Scientist: The target is a DUF4156 domain-containing protein from Polaromonas.

Target sequence: MAGLAALLSACVAPGSQLESPPQTVQLDGHAYRVEQITASTWSAQAPRHLPDGPQKKANLVRAIEKASSCKVTDSSYGAGGVALNAQVDCGSRLKN

Starting binder sequence: MEKLRKILRKYIENSEEFKAYQEAYKKARRAKDYDFMRIIKKSLKRDLSRFFKENGLEVSEDSPEMKELMKEIMKGYLESDN

This is the structural model for those sequences.
Amino acid sequence: MAGLAALLSACVAPGSQLESPPQTVQLDGHAYRVEQITASTWSAQAPRHLPDGPQKKANLVRAIEKASSCKVTDSSYGAGGVALNAQVDCGSRLKN
Amino acid sequence: MEKLRKILRKYIENSEEFKAYQEAYKKARRAKDYDFMRIIKKSLKRDLSRFFKENGLEVSEDSPEMKELMKEIMKGYLESDN
Repeated sequence: MAGLAALLSACVAPGSQLESPPQTVQLDGHAYRVEQITASTWSAQAPRHLPDGPQKKANLVRAIEKASSCKVTDSSYGAGGVALNAQVDCGSRLKN
Repeated sequence: MEKLRKILRKYIENSEEFKAYQEAYKKARRAKDYDFMRIIKKSLKRDLSRFFKENGLEVSEDSPEMKELMKEIMKGYLESDN
């Protein structure tokens, strides 16, 4: 017997500000939040309890590369050291 | 320069990307995040150079023309508080 599809109202995004929804990338058992700012500019945050250091920075870069499918070509921590901001290049494939 | 500005206007008119750059730049300035401001400028410059090339103009990222345009864009970003 044929069933009919349920009626659902479409939700319209407010559209007041261009802001990509945050993505979550799992690395080393931790959830990294990644946000696209422009096509080639991204930001990532690690869980607050993780210690500062090169491993956390490397995972922030990897999170951005995974979310964007692009290679990070420049990065810096933002004010306060909370987020890593990055430029990506989507014309290059990721390399090991 | 007049031809470059005409093409720039074409980029701006249909670019949610340009608006995203403006918002990010203004937020970075409020936070005094000078490194992010630099990354934003670097990224926009690369995008513009590509757009100019697609429109038949070779304007390198390091050219005096690009420097002039970037100064005008960044000034406009900071003066336009809409």

Colleague: Every structure and change in binding here is predicted by computer, not measured.

Scientist: The first variant has phenylalanine in place of the binder's Tyr11, which has no steady target contact. Is that favourable or unfavourable for binding?

Colleague: Neither; it looks neutral in the prediction. Phe11 also stays clear of the target, so the hydroxyl probably matters little. The starting design remains the parent, the best so far.

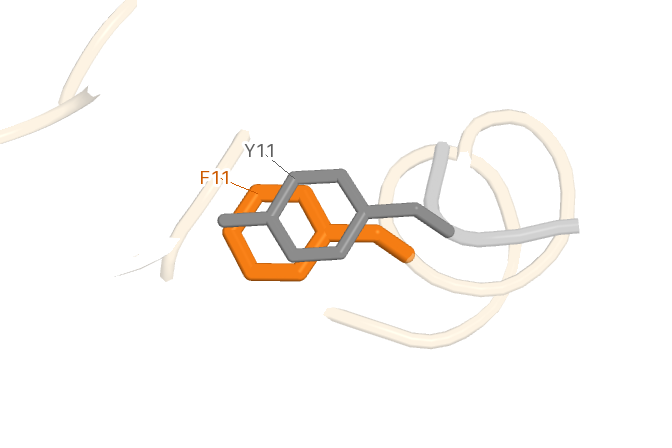
Phenylalanine in place of Tyr11, with old side chains gray, new ones orange and target residues blue, though none is close enough to draw here. In every panel, a dashed line is a polar contact in that particular model; the text counts only contacts that most of the models share.

Scientist: Take glutamine in place of Glu17, leucine in place of Ala31 and proline in place of Asp33. On the target, Glu17 rests on Thr38 and hydrogen-bonds to Ala39's backbone, Ala31 grazes Ala79, and Asp33 meets Gly78 and bonds to Ala79's backbone. What happens to the interaction?

Colleague: It is predicted to loosen greatly, with no reliable bound arrangement. Proline cannot replace Asp33's polar side chain and may distort the loop, but any of the three could be responsible.

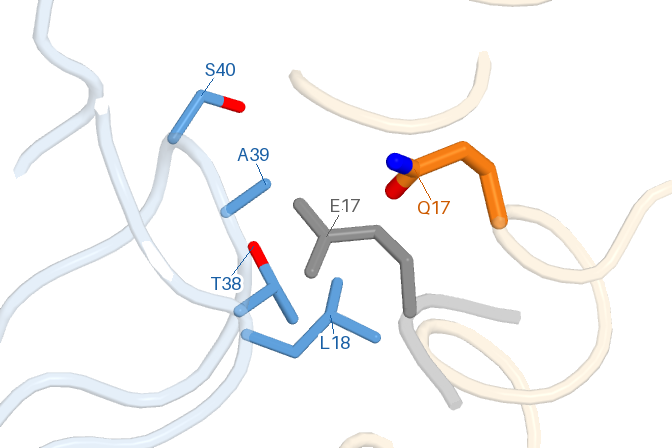
Glutamine in place of Glu17, with target Leu18, Thr38, Ala39 and Ser40.

Scientist: Which way does affinity shift with glutamate in place of Phe36, which lies against the target's Ile37, Thr41 and Asn85?

Colleague: Sharply downward in the prediction, and the binder has no convincing placement. This mutation comes alone, so the effect is its own. That patch probably needs a nonpolar cover, and burying a charge there would be costly.

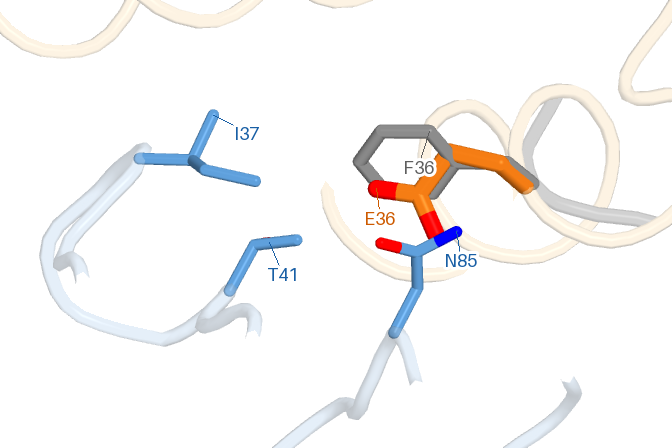
Glutamate in place of Phe36, overlaid on the parent's pose, with target Ile37, Thr41 and Asn85.

Scientist: Consider leucine in place of Tyr21, aspartate in place of Glu23, lysine in place of Arg46 and proline in place of Asp47. Tyr21 touches target Thr38 and bonds to Ser40, which Asp47 brushes. Arg46 lies on target Gln87 and bonds to Val88's backbone, while Glu23 has no steady partner. Is this harmful?

Colleague: Yes, likely very harmful; no dependable complex emerges. Proline may break the third helix, and leucine cannot make tyrosine's hydrogen bond, but their effects can't be separated.

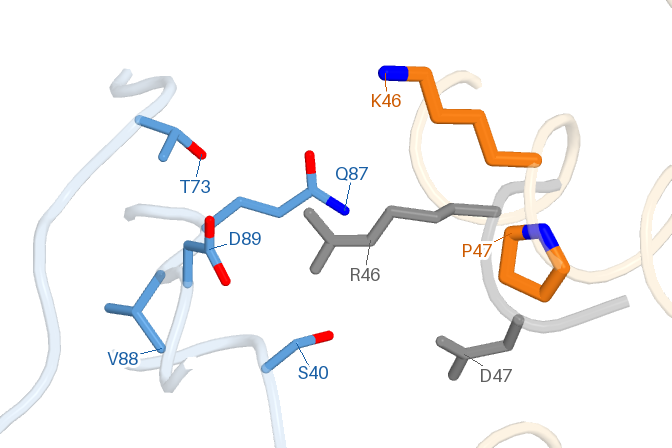
Lysine and proline in place of Arg46 and Asp47, with target Ser40, Gln87, Val88 and neighbours.

Scientist: Now methionine in place of Glu17, valine in place of Ala31, tyrosine in place of Asp35 and glutamine in place of Lys42. The first two contact the target as before, Asp35 leans on its Ser76, and Lys42 forms a salt bridge with its Asp74. Does binding improve or worsen?

Colleague: Predicted binding worsens greatly, again without a credible docking position. Losing the charge pair with Asp74 is one plausible cause among several.

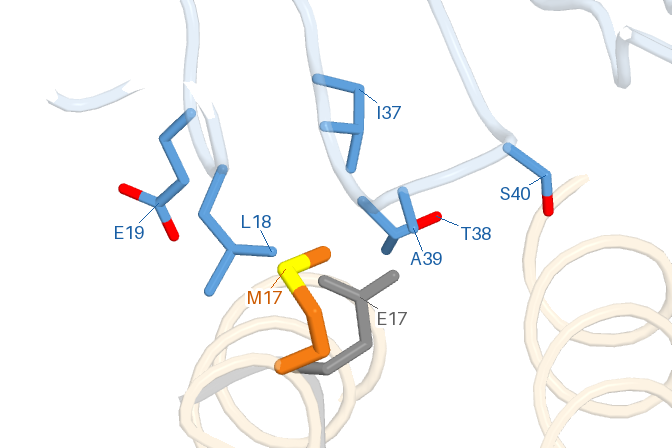
Methionine in place of Glu17, with target Ile37, Thr38, Ala39, Ser40 and neighbours.

Scientist: Suppose glutamate in place of Ala31, glycine in place of Asp35, glutamine in place of Arg46 and lysine in place of Glu58. The first three meet target Ala79, Ser76, and Gln87 with Val88, respectively; Glu58 has no lasting contact. How would that fare against the parent?

Colleague: Likely better, and it becomes the parent. Gln46 keeps the bond to Val88's backbone and adds bonds to target Ser40 and Gln87. Its amide both donates and accepts, which may suit that polar patch. Gly35 only skims Ser76, where binder Ile39 now packs, and Glu31 and Lys58 stay off the target. The credit belongs to the group.

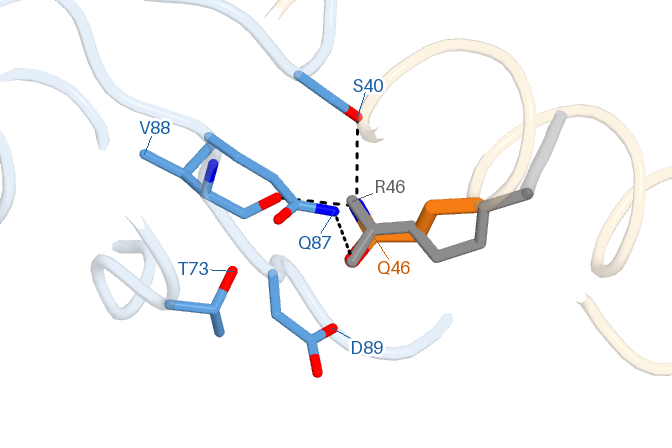
Glutamine in place of Arg46, with target Ser40, Gln87, Val88 and neighbours.

Scientist: Next come alanine in place of Tyr21, lysine in place of Glu23, asparagine in place of Phe36 and lysine in place of Arg50. In this parent, Tyr21 packs against and bonds to target Thr38, Phe36 covers Ile37 and Asn85, Arg50 bonds to Gly91's backbone, and Glu23 is free. Favourable or unfavourable?

Colleague: Strongly unfavourable, by prediction. Ala21 hardly reaches Thr38, and Asn36 keeps Asn85 but loses Ile37. Lys50 gains a salt bridge to target Asp89, which probably cannot repay the loss of both aromatic rings.

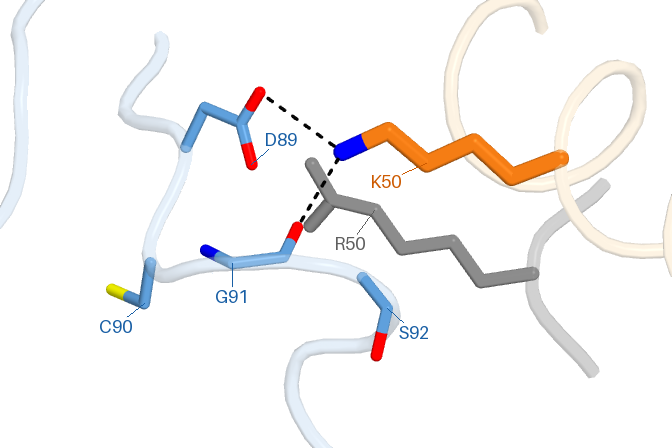
Lysine in place of Arg50, with target Asp89, Cys90, Gly91 and Ser92.

Scientist: What happens to the interaction with tyrosine in place of Phe36, on target Ile37 and Asn85, and glutamine in place of Arg38, which salt-bridges to target Asp74?

Colleague: The modelled interaction loosens. Tyr36 loses Ile37, Gln38 lets go of the target, and binder Asp33 comes away from Gly78 and Ala79. An unwelcome hydroxyl, the missing positive charge, or both could explain it.

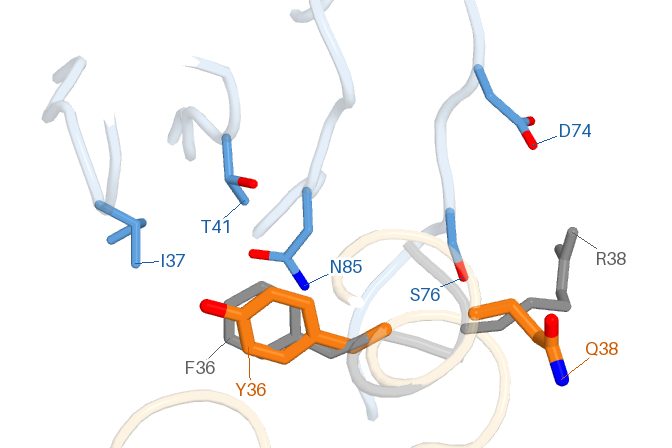
Tyrosine and glutamine in place of Phe36 and Arg38, with target Ile37, Asp74, Asn85 and neighbours.

Scientist: Try threonine in place of Ser15, glycine in place of Ala24 and proline in place of Ser43. Ser15 has no steady contact, Ala24 brushes target Ile37, and Ser43 bonds to target Thr41 and Ser40's backbone. Which way does affinity go?

Colleague: It likely drops steeply, and no trustworthy pose is found. Proline removes Ser43's hydroxyl, and both proline and glycine tend to destabilise helices, so contacts and fold may both suffer.

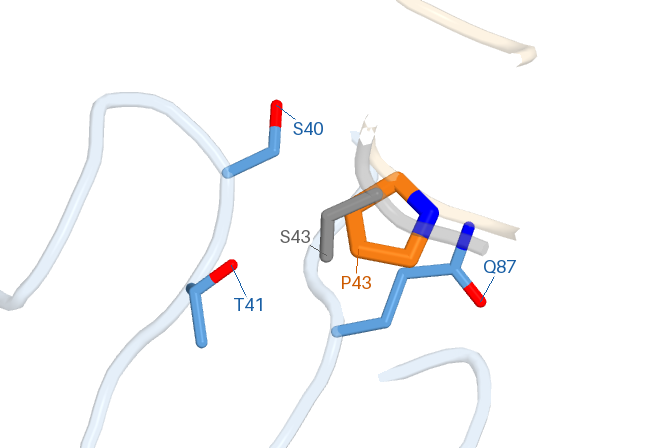
Proline in place of Ser43, overlaid on the parent's pose, with target Ser40, Thr41 and Gln87.

Scientist: Is it harmful to put lysine in place of Tyr21, which holds target Thr38, and glutamate in place of Asp47, which bonds to target Ser40?

Colleague: Yes, likely very harmful. Lys21 trades Thr38 for a bond to Ser40, Glu47 loses contact, and binder Asp33 leaves Ala79. Binder Glu17 gains bonds to Thr38 and Ser40, but these seem a poor substitute for the original fit.

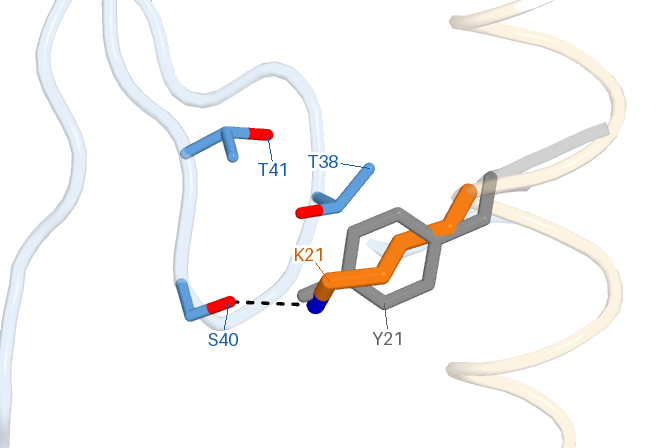
Lysine in place of Tyr21, with target Thr38, Ser40 and Thr41.

Scientist: Does glycine in place of Ser80, a binder loop residue with no steady target contact, improve or worsen binding?

Colleague: It improves predicted binding and joins the parent. Gly80 stays off the target too, although binder Ala20 now settles on target Thr38. The contacts don't explain how so remote a mutation helps.

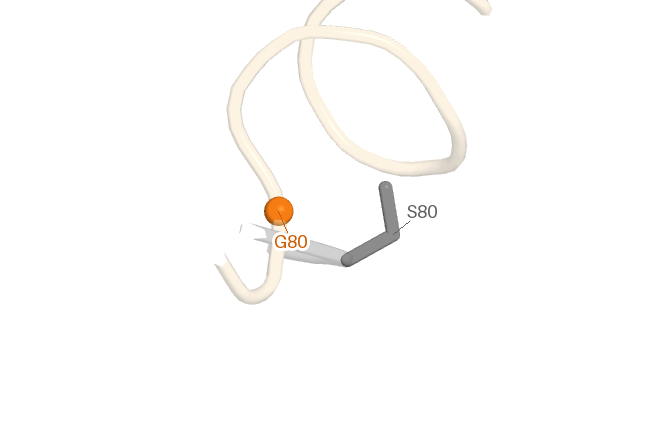
Glycine in place of Ser80, with the earlier binder overlaid on the new pose and no target residue near enough to draw.

Scientist: How would glutamate in place of Leu78 fare? That leucine sits in the binder's fourth helix, without a steady target partner.

Colleague: Likely worse than the parent. Glu78 makes no contact either, yet Ala20 loses target Thr38. Perhaps the leucine helps the binder's helices pack together, which a charged residue would do poorly.

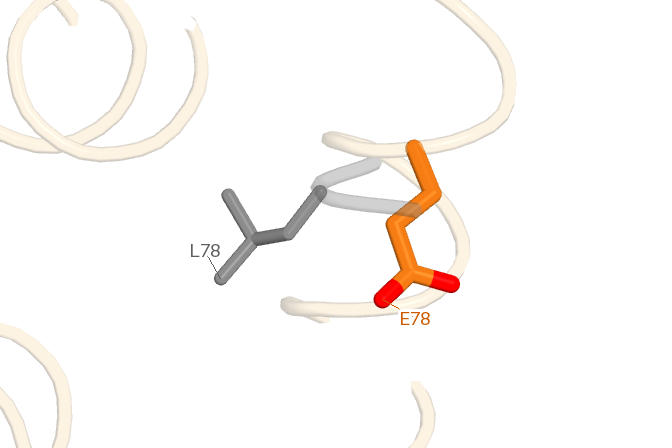
Glutamate in place of Leu78, with no target residue near enough to draw.

Scientist: Take proline in place of Glu16, glutamate in place of Asp33 and leucine in place of Ile40. Of these, only Asp33 holds the target, at Gly78 and Ala79. Favourable or unfavourable?

Colleague: Favourable in the prediction, and all three carry forward. Pro16 touches target Gln17, Leu40 reaches target Thr41, and Glu33 preserves the old contacts, including the bond to Ala79's backbone. The added nonpolar packing may help, and proline is easier to accommodate near a helix's start, as here, than in its middle.

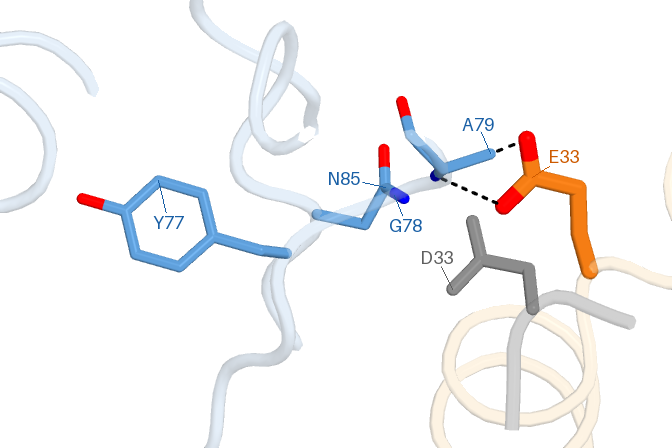
Glutamate in place of Asp33, with target Tyr77, Gly78, Ala79 and Asn85.

Scientist: On this new parent, what does glutamate in place of Leu78, still away from the target, do to the interaction?

Colleague: It is expected to loosen it greatly. Glu78 remains unengaged, while the binder's Pro16, Ala20 and Tyr21 lose their links to Gln17, Thr38 and Ser40, respectively. That fits an indirect effect on the second helix.

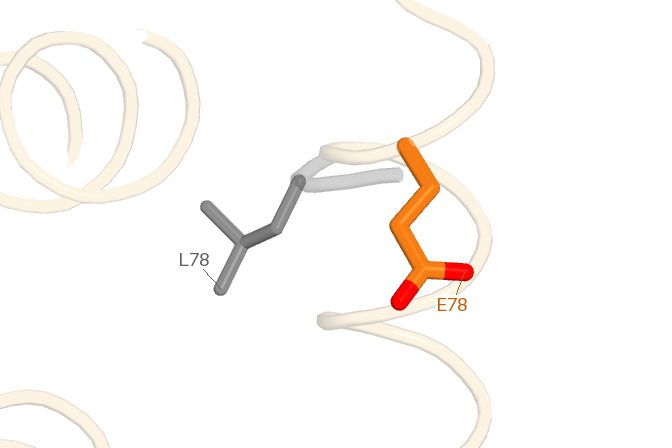
Glutamate in place of Leu78, with the parent overlaid on the new pose and no target residue near enough to draw.

Scientist: And if glutamate in place of Leu78 comes with aspartate in place of Glu33, which sits on target Gly78 and Ala79, where does affinity go?

Colleague: Far downward, by prediction. Asp33 keeps the same contacts, but Pro16 and Ala20 again lose theirs. Since Glu78 alone does similar damage, it is the likelier cause.

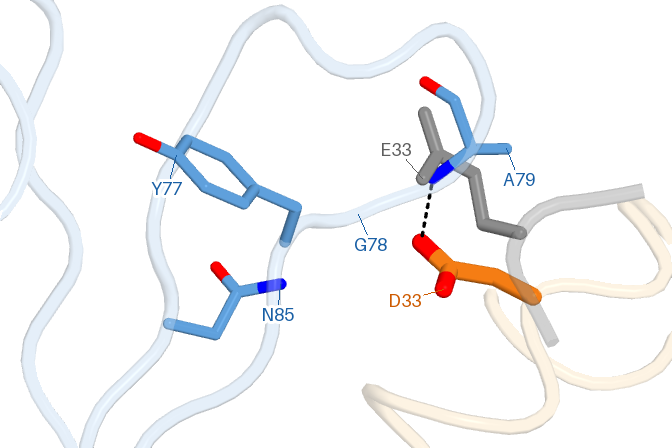
Aspartate in place of Glu33, with target Tyr77, Gly78, Ala79 and Asn85.

Scientist: Are glutamate in place of Leu4 and phenylalanine in place of Tyr25 harmful? Neither original residue steadily touches the target.

Colleague: No, likely beneficial, and this becomes the parent. Neither new residue touches it either. Binder Gln46 regains a bond to target Ser40 while Tyr21 and Ser43's backbone lose theirs, so the contacts offer no clear explanation.

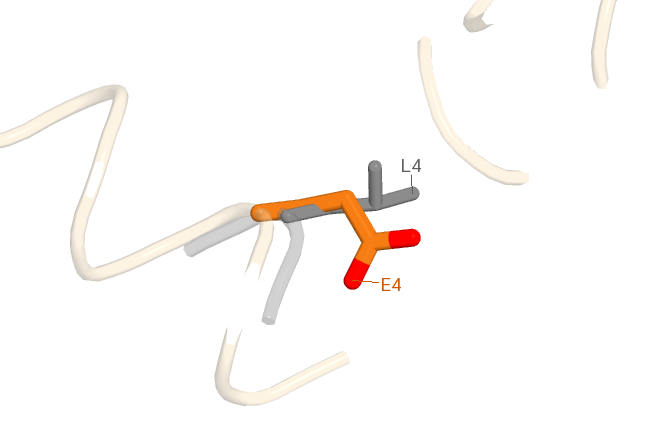
Glutamate in place of Leu4, with no target residue near enough to draw.

Scientist: What about arginine in place of Phe18, which has no steady target contact, and leucine in place of Gly35, which skims target Ser76? Does binding improve or worsen?

Colleague: It worsens in the prediction. Arg18 finds no partner and Leu35 merely grazes Ser76 and Tyr77. Binder Arg38 loses its bond to target Ser75's backbone, and Gln46 its bond to Ser40. Leucine may crowd that edge, or losing Phe18 may unsettle the fold.

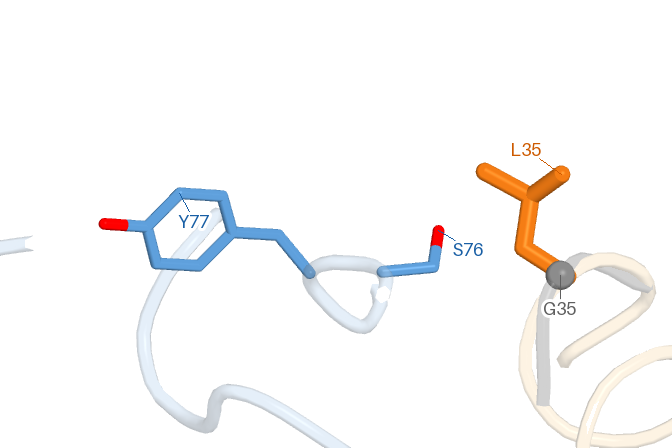
Leucine in place of Gly35, with target Ser76 and Tyr77.

Scientist: Suppose aspartate in place of Glu33, leucine in place of Ile39 and aspartate in place of Ser43. On the target, Glu33 holds Gly78 and Ala79, Ile39 nestles among Asp74, Ser75, Ser76, Ala86 and Gln87, and Ser43 bonds to Ser40 and Thr41. How would that fare?

Colleague: Likely far worse than the parent. Asp33 loses Ala79, and Leu39 gives up Ser76, Ala86 and Gln87 while gaining Asn85. Asp43 bonds to Thr38, Ser40 and Thr41, but binder Tyr21 loses its bond to Thr38 and Leu40 leaves Thr41. Altered shape and a partly buried charge may both disturb the fit.

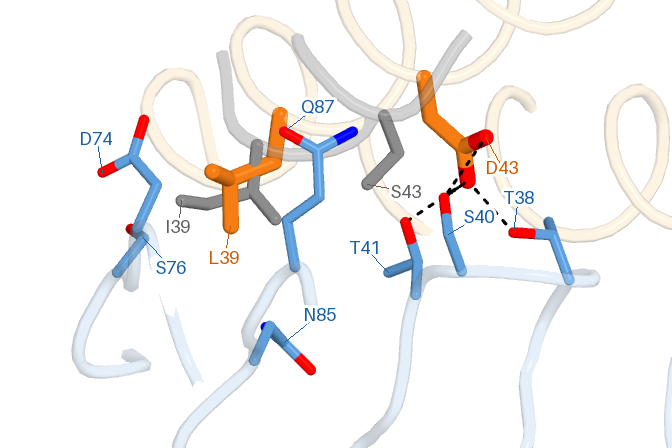
Leucine and aspartate in place of Ile39 and Ser43, with target Thr38, Ser40, Thr41, Asp74, Gln87 and neighbours.

Scientist: Which design is best overall?

Colleague: The parent that gained Glu4 and Phe25. It also carries Pro16, Glu31, Glu33, Gly35, Leu40, Gln46, Lys58 and Gly80, and is predicted to bind far better than the start, with a confidently modelled interface.

Final sequence: MEKERKILRKYIENSPEFKAYQEAFKKARREKEYGFMRILKKSLKQDLSRFFKENGLKVSEDSPEMKELMKEIMKGYLEGDN

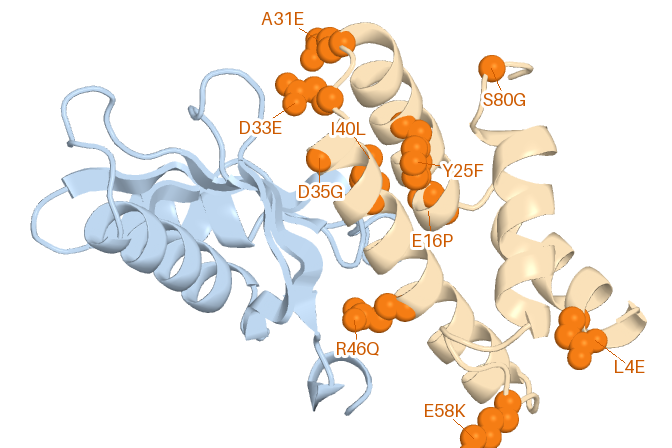
The final complex, with the target pale blue, the binder pale orange and side chains that differ from the start as orange spheres.

Scientist: So what does this target want from a binder?

Colleague: The predictions favour nonpolar packing on its strands: the binder's Phe36 over Ile37 and Asn85, Ile39 between Ser75 and Gln87, Leu40 on Thr41, and Tyr21 with Ala20 on Thr38. Around that, they favour positive Arg38 and Lys42 beside target Asp74, and an acidic residue at 33 for Ala79's backbone. Small Ser43, neutral Gln46 and Asp47 supply hydrogen bonds around target Ser40, Thr41, Gln87 and Val88.

The clearest things to avoid are glutamate at binder position 36 and, despite its lack of target contact, at 78. Mid-helix prolines, bulk at 35 and replacements for Tyr21 also look unfavourable, though those appear only alongside other mutations.